Mutating a minibinder against chromosome segregation protein SMC

The target was chromosome segregation protein SMC: MGLGSTAKKIQTLSESAEAMYKQVQQLQQRIVNLEGEVDDTHDTVKRLDHQVTEQRALLLAIAEEQGLDADAILADAAIDDADEPETAPDPDDPEASEDASTDEREESEDATAD

The starting minibinder was: SEMLKSLISSVESNITFQSKVIKEREELLELIEKILEEGRPSEEIRRELIRMYTQKQEQLPYVKAVQAYHKILLEELKEELEEEEAN

Backbone model:
């Protein structure tokens, strides 16, 4: 257990600390990248959700025109997934495009099909 | 670690929203199916219903895949957080 052993242990600790710091930096960078992927995929889902609201209203009107009980059809669909998915009460849907300055007024999903 | 907790929270919120989107699409698919099977829509309306059905049927696997990815990611992030706090 000489002095050389102590100096070698100190150098090893220094190198381990640097390696751990680099690993933390790499983890943080991976988290940032994951946040971007999570946000991108979620934004696409949010855009799809907007289309569904308009289409649902149209389909309900068609079902009533056809003499079908739209409420019974929707209740049957909800029973199939009757687990309590309602983490948020939806009677307060303030996410409707109430703002006059929203870009949503385009009904923009025109025929730009790719 | 605060970045990790923030990402976990975001992923949890996204999973909940995606469940809502999946349910809404399944409802639309059933509405369309019932109209086509039990109704008698005009030929013009029938073509539009088939188009919407195809579109929603194609979108559903995408949303389910995103949710499955987020669920797997959430589990991995929680394990990472536990390791970080254990050390």
């Amino acid at each position: 257990m000489g002095l050389g052993s102590t100096a070698k242990k100190i150098q090893t600790l220094s190198e381990s600390a640097e390696a751990m710091y680099k690993q933390v930096q790499q983890l943080q960078q991976r988290i940032v990248n994951l946040e971007g992927e999570v946000d991108d995929t979620h934004d696409t889902v949010k855009r799809l959700d907007h289309q569904v609201t308009e289409q649902r209203a149209l389909l309900l009107a068609i079902a009533e025109e056809q003499g079908l009980d739209a409420d019974a059809i929707l209740a049957d669909a909800a029973i199939d997934d009757a687990d309590e998915p309602e983490t948020a009460p939806d009677p307060d849907d303030p996410e409707a495009s109430e703002d006059a300055s929203t870009d949503e007024r385009e009904e923009s999903e025109d025929a730009t099909a790719d | 670690s605060e970045m990790l907790k923030s990402l976990i929270s975001s992923v949890e919120s996204n999973i909940t929203f995606q469940s809502k989107v999946i349910k809404e699409r399944e409802e639309l698919l059933e509405l369309i199916e019932k109209i086509l099977e039990e109704g008698r829509p005009s030929e013009e309306i029938r073509r539009e219903l088939i188009r919407m059905y195809t579109q929603k049927q194609e979108q559903l696997p995408y949303v389910k895949a995103v949710q499955a990815y987020h669920k797997i990611l959430l589990e991995e992030l929680k394990e990472e957080l536990e390791e970080e706090e254990a050390n």

All structures and binding effects described here were computed, not measured.

The first mutant changed the binder's E to N at position 27, G to F at 39, M to I at 52 and Y to F at 69. On the target, the glutamate had touched L74 and A77, the glycine had grazed Q66 and L68, the methionine had rested on Q55 and L59, and the tyrosine had hydrogen-bonded to E37. One would expect this mutant to bind far more weakly than the start, which remained the working design. No reliable bound structure emerged to show why.

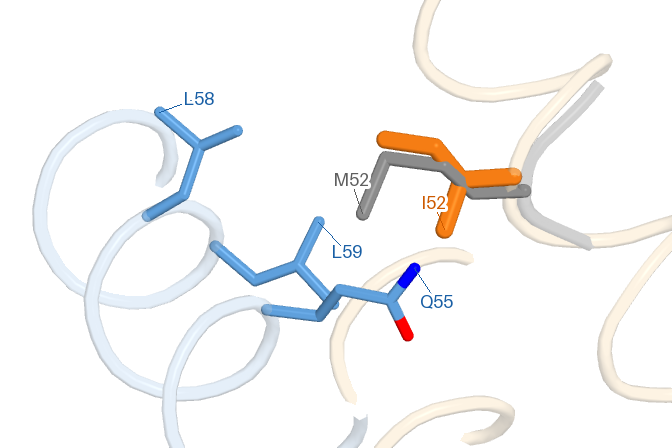
M to I at position 52, with the old side chain gray, the new one orange and target Q55, L58 and L59 blue. Dashes in these pictures mark polar contacts in a single prediction; a bond that most other predictions lack is treated as absent in the text.

Next came L to H at position 7, I to Y at 32, K to E at 34 and Y to L at 62. The old residues had lain against target E35, L59, I73 and T44, respectively. Predicted binding was sharply down, and the mutant was dropped. It could not be placed with confidence, leaving the cause unresolved.

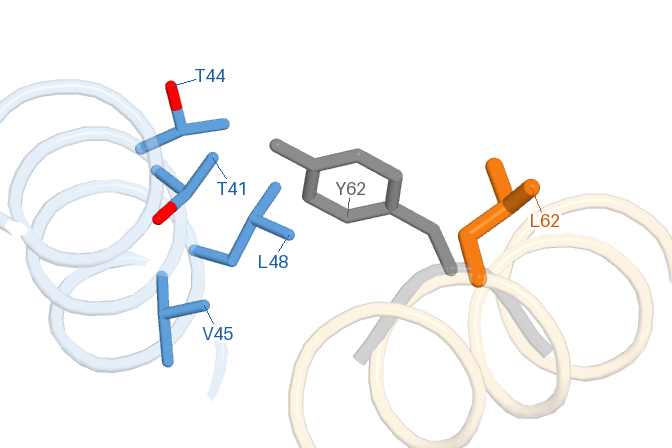
Y to L at position 62, near target T41, T44, V45 and L48.

F to L at position 17 was paired with K to D at 20. The ring had covered target H42, V45, K46 and D49, while the lysine had only brushed D49. With both installed, the binder was predicted to be about equivalent, and neither was kept. Leucine still reached target V45 and K46, suggesting that a smaller hydrophobic group could serve here.

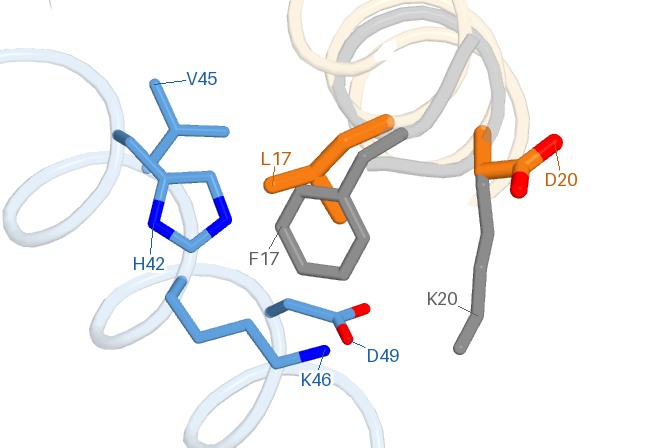
F to L at position 17 and K to D at 20, near target H42, V45, K46 and D49.

Another mutant made V to I at position 21, over target V45 and D49, and I to V at 32, over target L59. The pair was computed to be roughly neutral for binding and was not retained. Both positions held their partners, apparently tolerating a small change in size.

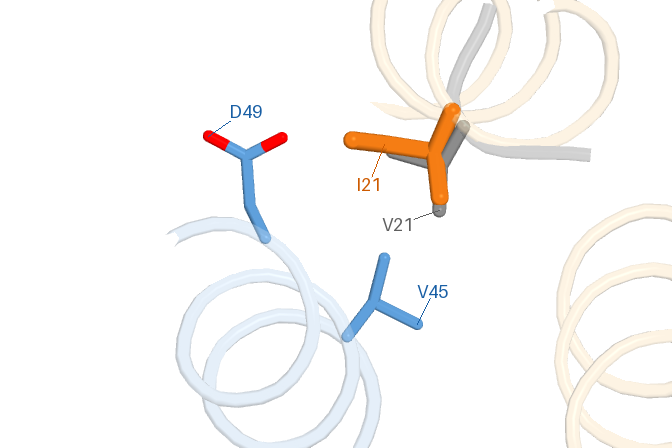
V to I at position 21, beside target V45 and D49.

Then came V to Y at position 11, N to S at 14, K to E at 20 and K to R at 34. The valine had touched target V38, the asparagine had hydrogen-bonded to target H42, and the lysines had grazed target D49 and leaned on target I73, respectively. The set kept modelled affinity about unchanged and was left behind. Tyrosine added a hydrogen bond to the backbone of target L34, but serine lost the one to H42. Gains and losses may have cancelled.

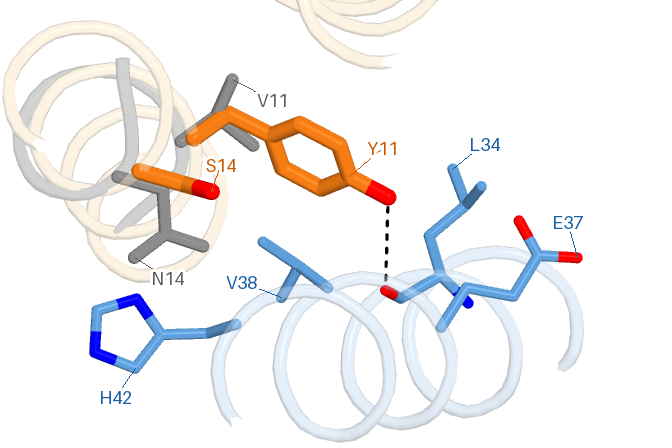
V to Y at position 11 and N to S at 14, near target L34, E37, V38 and H42.

The next mutant carried L to E at position 7, E to R at 26, E to N at 27 and E to R at 38. In order, the old residues had met target E35, sat near the like charge of D81, touched L74 and A77, and skimmed L68. Predicted affinity seemed lower, so the starting design stayed. There was no dependable bound structure, though a glutamate facing target E35 could plausibly have been repelled.

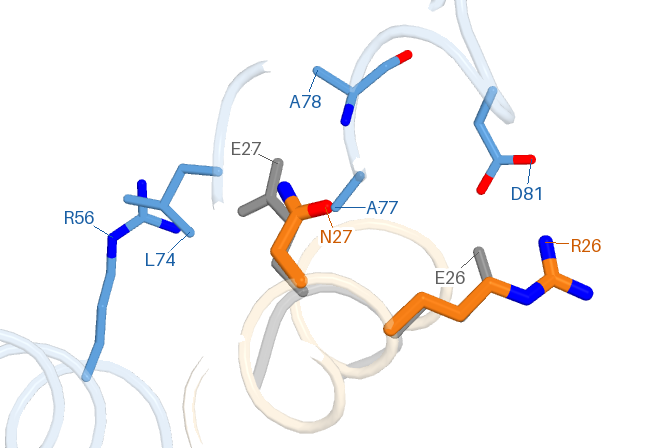
E to N at position 27 and E to R at 26, near target R56, L74, A77 and D81.

K to R at position 23 came with E to K at 26. The lysine had scarcely reached target D81, and the glutamate had held a negative charge close to that same acid. One would expect this mutant to bind more tightly, and it became the working design. Binder R23 settled against target D81, while binder K26 formed salt bridges with target D81 and E84. Turning repulsion into attraction was the likely benefit, although neither mutation was tested alone.

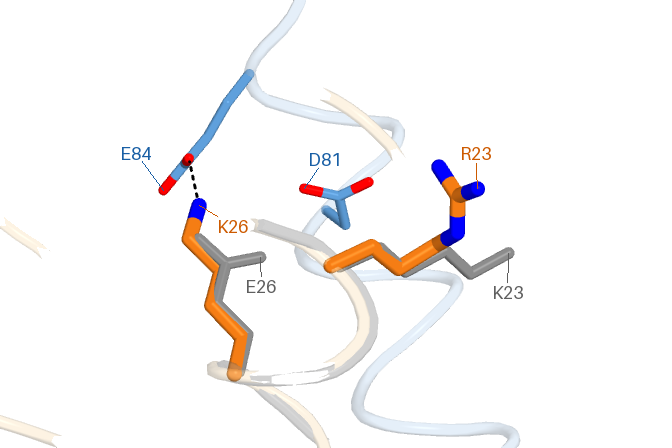
E to K at position 26 and K to R at 23, with target D81 and E84.

S to K at position 10 replaced a residue with no lasting target contact. Computed binding went up, and the mutation joined the working design. The lysine formed salt bridges with target E35 and D39 and lay along target V38. Here the gain belonged to a single mutation, probably because a long, positive side chain could reach acids that serine could not.

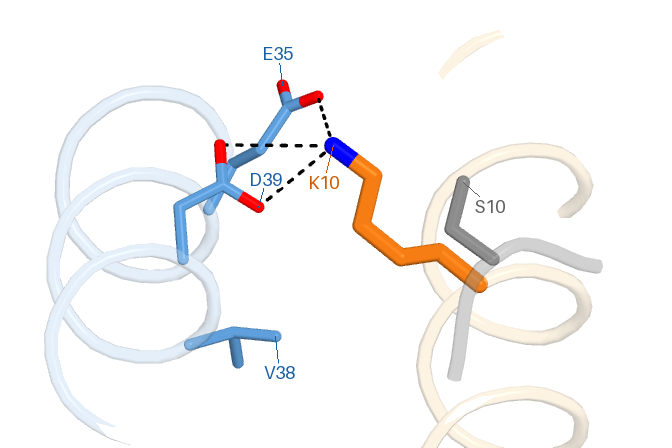
S to K at position 10, with target E35, V38 and D39.

The following mutant combined L to W at position 4, N to Q at 14, K to Y at 34 and G to T at 39. On the target, the originals had respectively touched I31, hydrogen-bonded to H42, rested on I73, and grazed Q66 and L68. This was predicted to be a far inferior binder and was discarded. Added bulk or the loss of a flexible loop glycine might have mattered, but no trustworthy complex was available to tell.

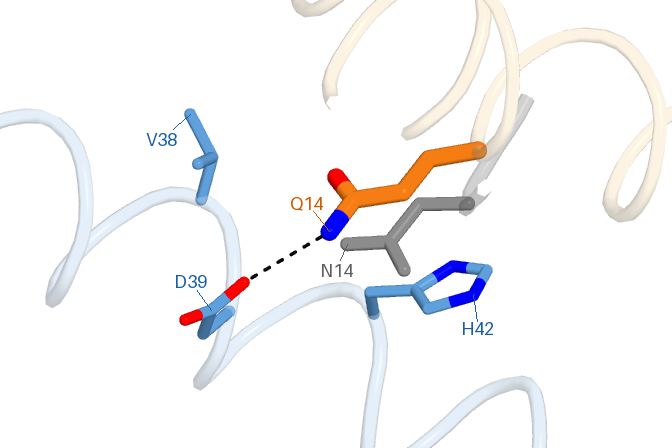
N to Q at position 14, near target V38, D39 and H42.

Next were L to S at position 28, I to W at 35, I to F at 45 and M to V at 52. The leucine had nestled among target V52, Q55, R56 and L59, and the methionine against Q55 and L59. Both isoleucines had touched target I62, the first also reaching A63 and L68. The set was a large setback for predicted binding and was rejected. No convincing placement emerged, but shrinking some side chains while enlarging others may have spoiled a close hydrophobic fit.

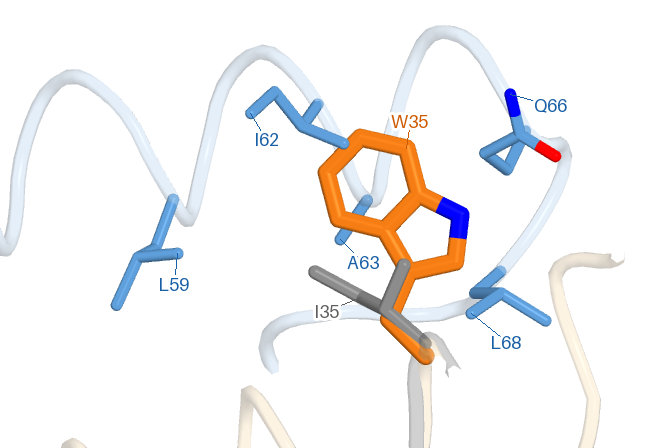
I to W at position 35, near target L59, I62, A63, Q66 and L68.

E to T at position 37, which had no regular target partner, accompanied I to L at 45, which had touched target I62. The pair left modelled affinity essentially unchanged and was not adopted. Leucine also met I62, consistent with one aliphatic side chain standing in for another.

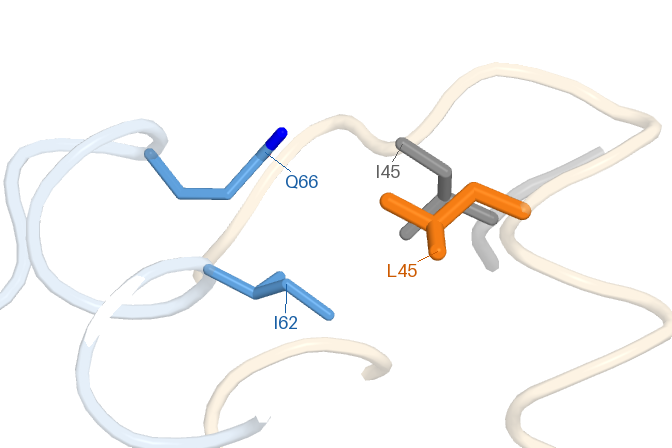
I to L at position 45, beside target I62 and Q66.

E to K at position 33 reversed the charge of a residue lacking any persistent target contact. Predicted affinity seemed to stay where it was, as did the working design. The lysine found no partner either, suggesting that positive charge did little without an acid in reach.

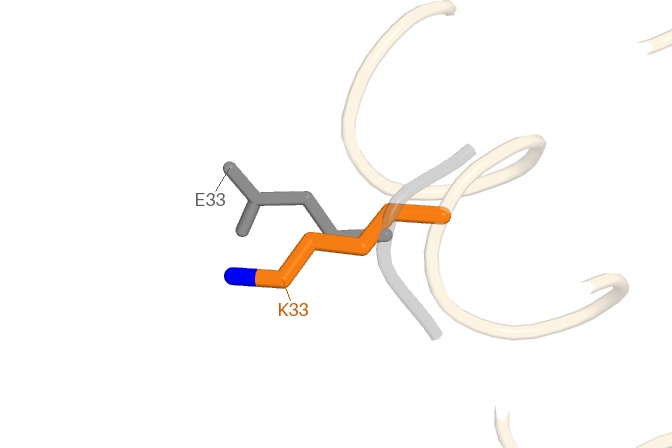
E to K at position 33, with no target residue close enough to draw.

Another mutant made N to S at position 14, H to L at 70, L to W at 73 and E to W at 84. The asparagine had hydrogen-bonded to target H42, the histidine and leucine had touched target V38 and L34, and the glutamate had no stable partner. One would expect weaker binding from this mutant, and it was set aside. Serine kept the hydrogen bond, and binder W73 spread over target L34, E37 and V38. However, binder V11 lost target V38 and binder Q18 lost target H42, so the mutations may have disturbed neighbouring packing.

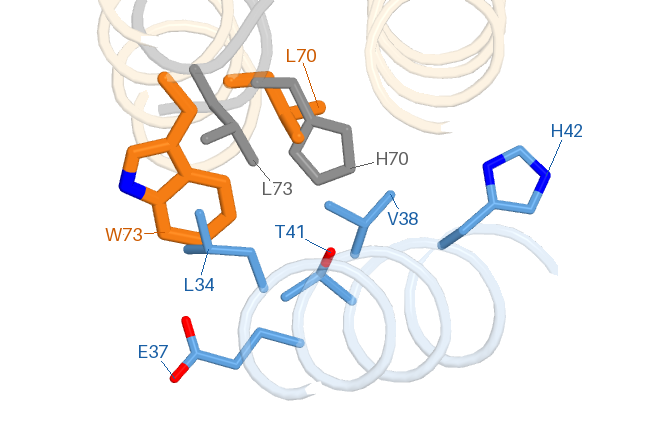
L to W at position 73 and H to L at 70, near target L34, E37, V38 and T41.

R to L at position 23 was tried with R to Q at 25. The first arginine now only grazed target D81, while the second lay on target L48 and hydrogen-bonded to its backbone. Predicted binding was up, and this became the working design. Leucine rested on target D81, glutamine lightly touched target L48 and V52, and binder Q59 gained a hydrogen bond to target Q51. These contacts did not clearly explain the gain.

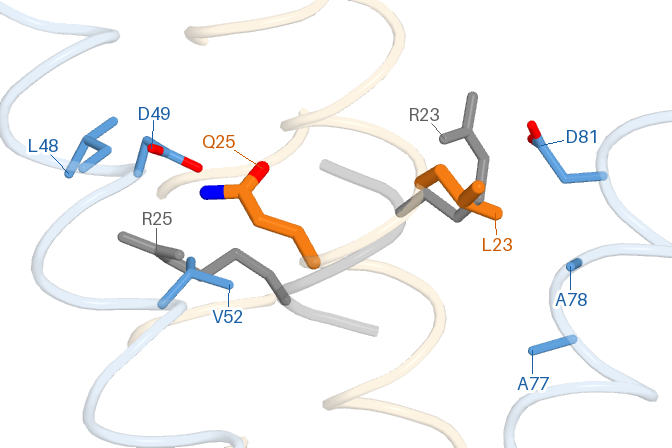
R to Q at position 25 and R to L at 23, near target L48, V52 and D81.

E to K at position 33 was then tried on this working design, where the glutamate still lacked a target partner. The resulting binder was predicted to be equivalent and was not kept. Again, the lysine made no sustained contact.

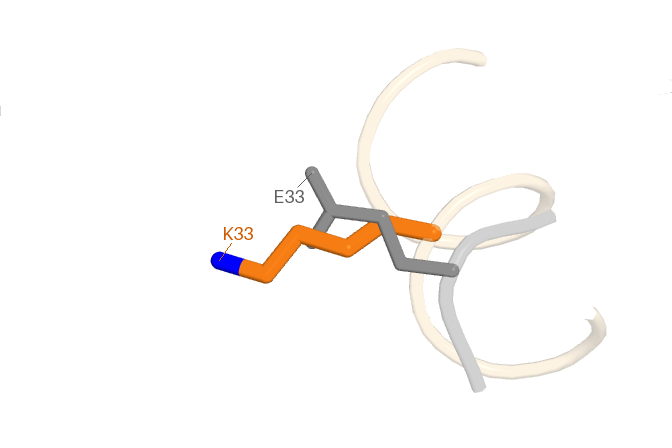
E to K at position 33, with no target residue near enough to appear.

I to L at position 32, against target L59, came with K to R at 71, which had no consistent target contact. The pair was computed to be neutral for binding and was passed over. Leucine held L59 and arginine stayed unengaged. Together with the earlier valine, this suggested that position 32 accepted several aliphatic shapes.

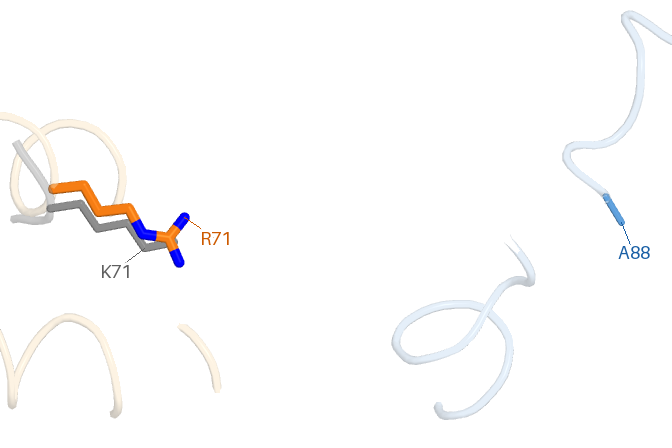
K to R at position 71, with target A88.

Then came E to F at position 30, L to I at 31, E to T at 37 and V to L at 63. Binder E30 had touched target A77 near the like charge of D80, and binder L31 had sat among target L59, L60, A70, I73 and L74. Position 37 had no partner, and the valine had met target V45. The set raised modelled affinity and became the working design.

The binder shifted on the target. Phenylalanine lay across target I73, D76, A77 and D80, isoleucine kept all the old partners but A70, threonine stayed free, and the new leucine reached target L48 as well as V45. Less repulsion and broader packing probably helped, though no mutation could be credited alone.

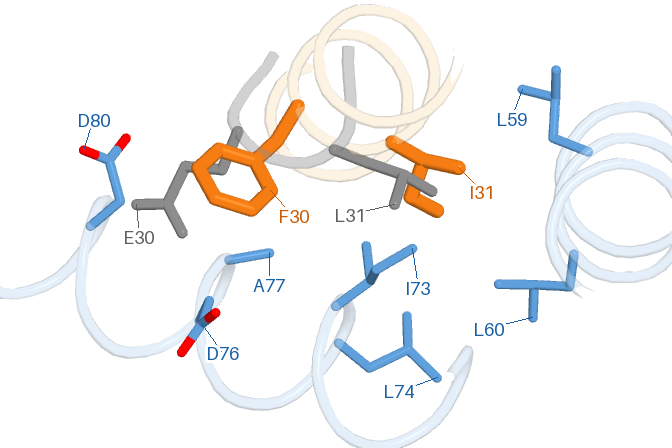
L to I at position 31 and E to F at 30, near target L59, L60, I73, L74, A77 and D80.

L to R at position 23 was combined with E to M at 24. The leucine had only skimmed target D81, and the glutamate had touched target V52 close to the negative D49. Predicted affinity seemed to remain about where it was, and neither mutation was kept. Arginine hardly reached D81, while methionine met target V52 and T53. The contacts did not reveal why removing the like charge brought no gain.

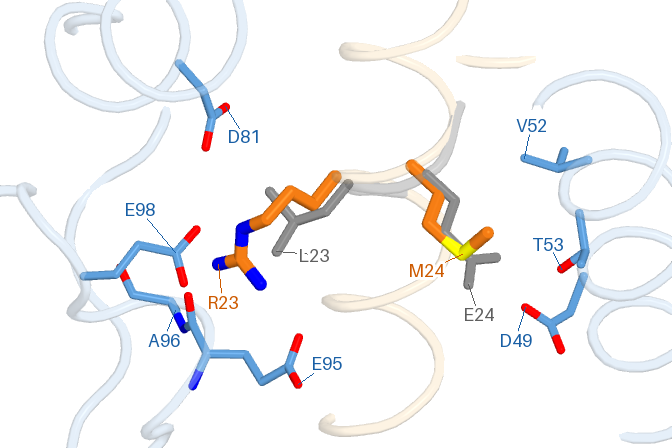
E to M at position 24 and L to R at 23, near target D49, V52, T53 and D81.

The best design overall was: SEMLKSLISKVESNITFQSKVILEQKELLFIIEKILTEGRPSEEIRRELIRMYTQKQEQLPYLKAVQAYHKILLEELKEELEEEEAN

It had a confidently modelled interface and was predicted to bind far better than the start. Its net mutations were S to K at position 10, K to L at 23, R to Q at 25, E to K at 26, E to F at 30, L to I at 31, E to T at 37 and V to L at 63.

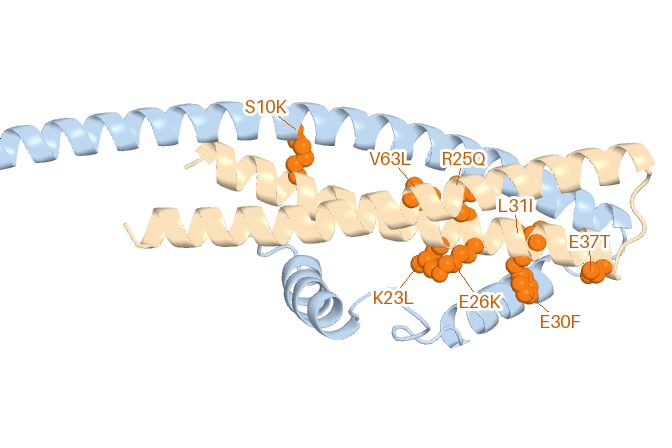
The final complex, with the target pale blue, the binder pale orange and side chains that differ from the start as orange spheres.

The predictions favored a long hydrophobic face on the binder's two helices. Aliphatic side chains at binder positions 28, 31, 32, 35 and 45, with methionine at 52, covered target V52, L59, L60, I62, A63, I73 and L74. Hydrophobic residues at binder positions 17, 21 and 63 surrounded target V45, and an aromatic ring at 30 lay over target I73 and A77. Alongside these, binder N14 hydrogen-bonded to target H42, and binder K56 and Q59 to target Q51.

They also favored positive charge within reach of target acids, most clearly lysine at binder position 10 facing E35 and D39, and probably lysine at 26 facing D81. Positive charge away from the interface offered no predicted benefit, and conservative aliphatic swaps at binder positions 21, 32 and 45 were tolerated. The changes to avoid appeared to be large shifts in size within the hydrophobic face and new acids beside target acids, although both cautions came from mutants carrying several mutations at once.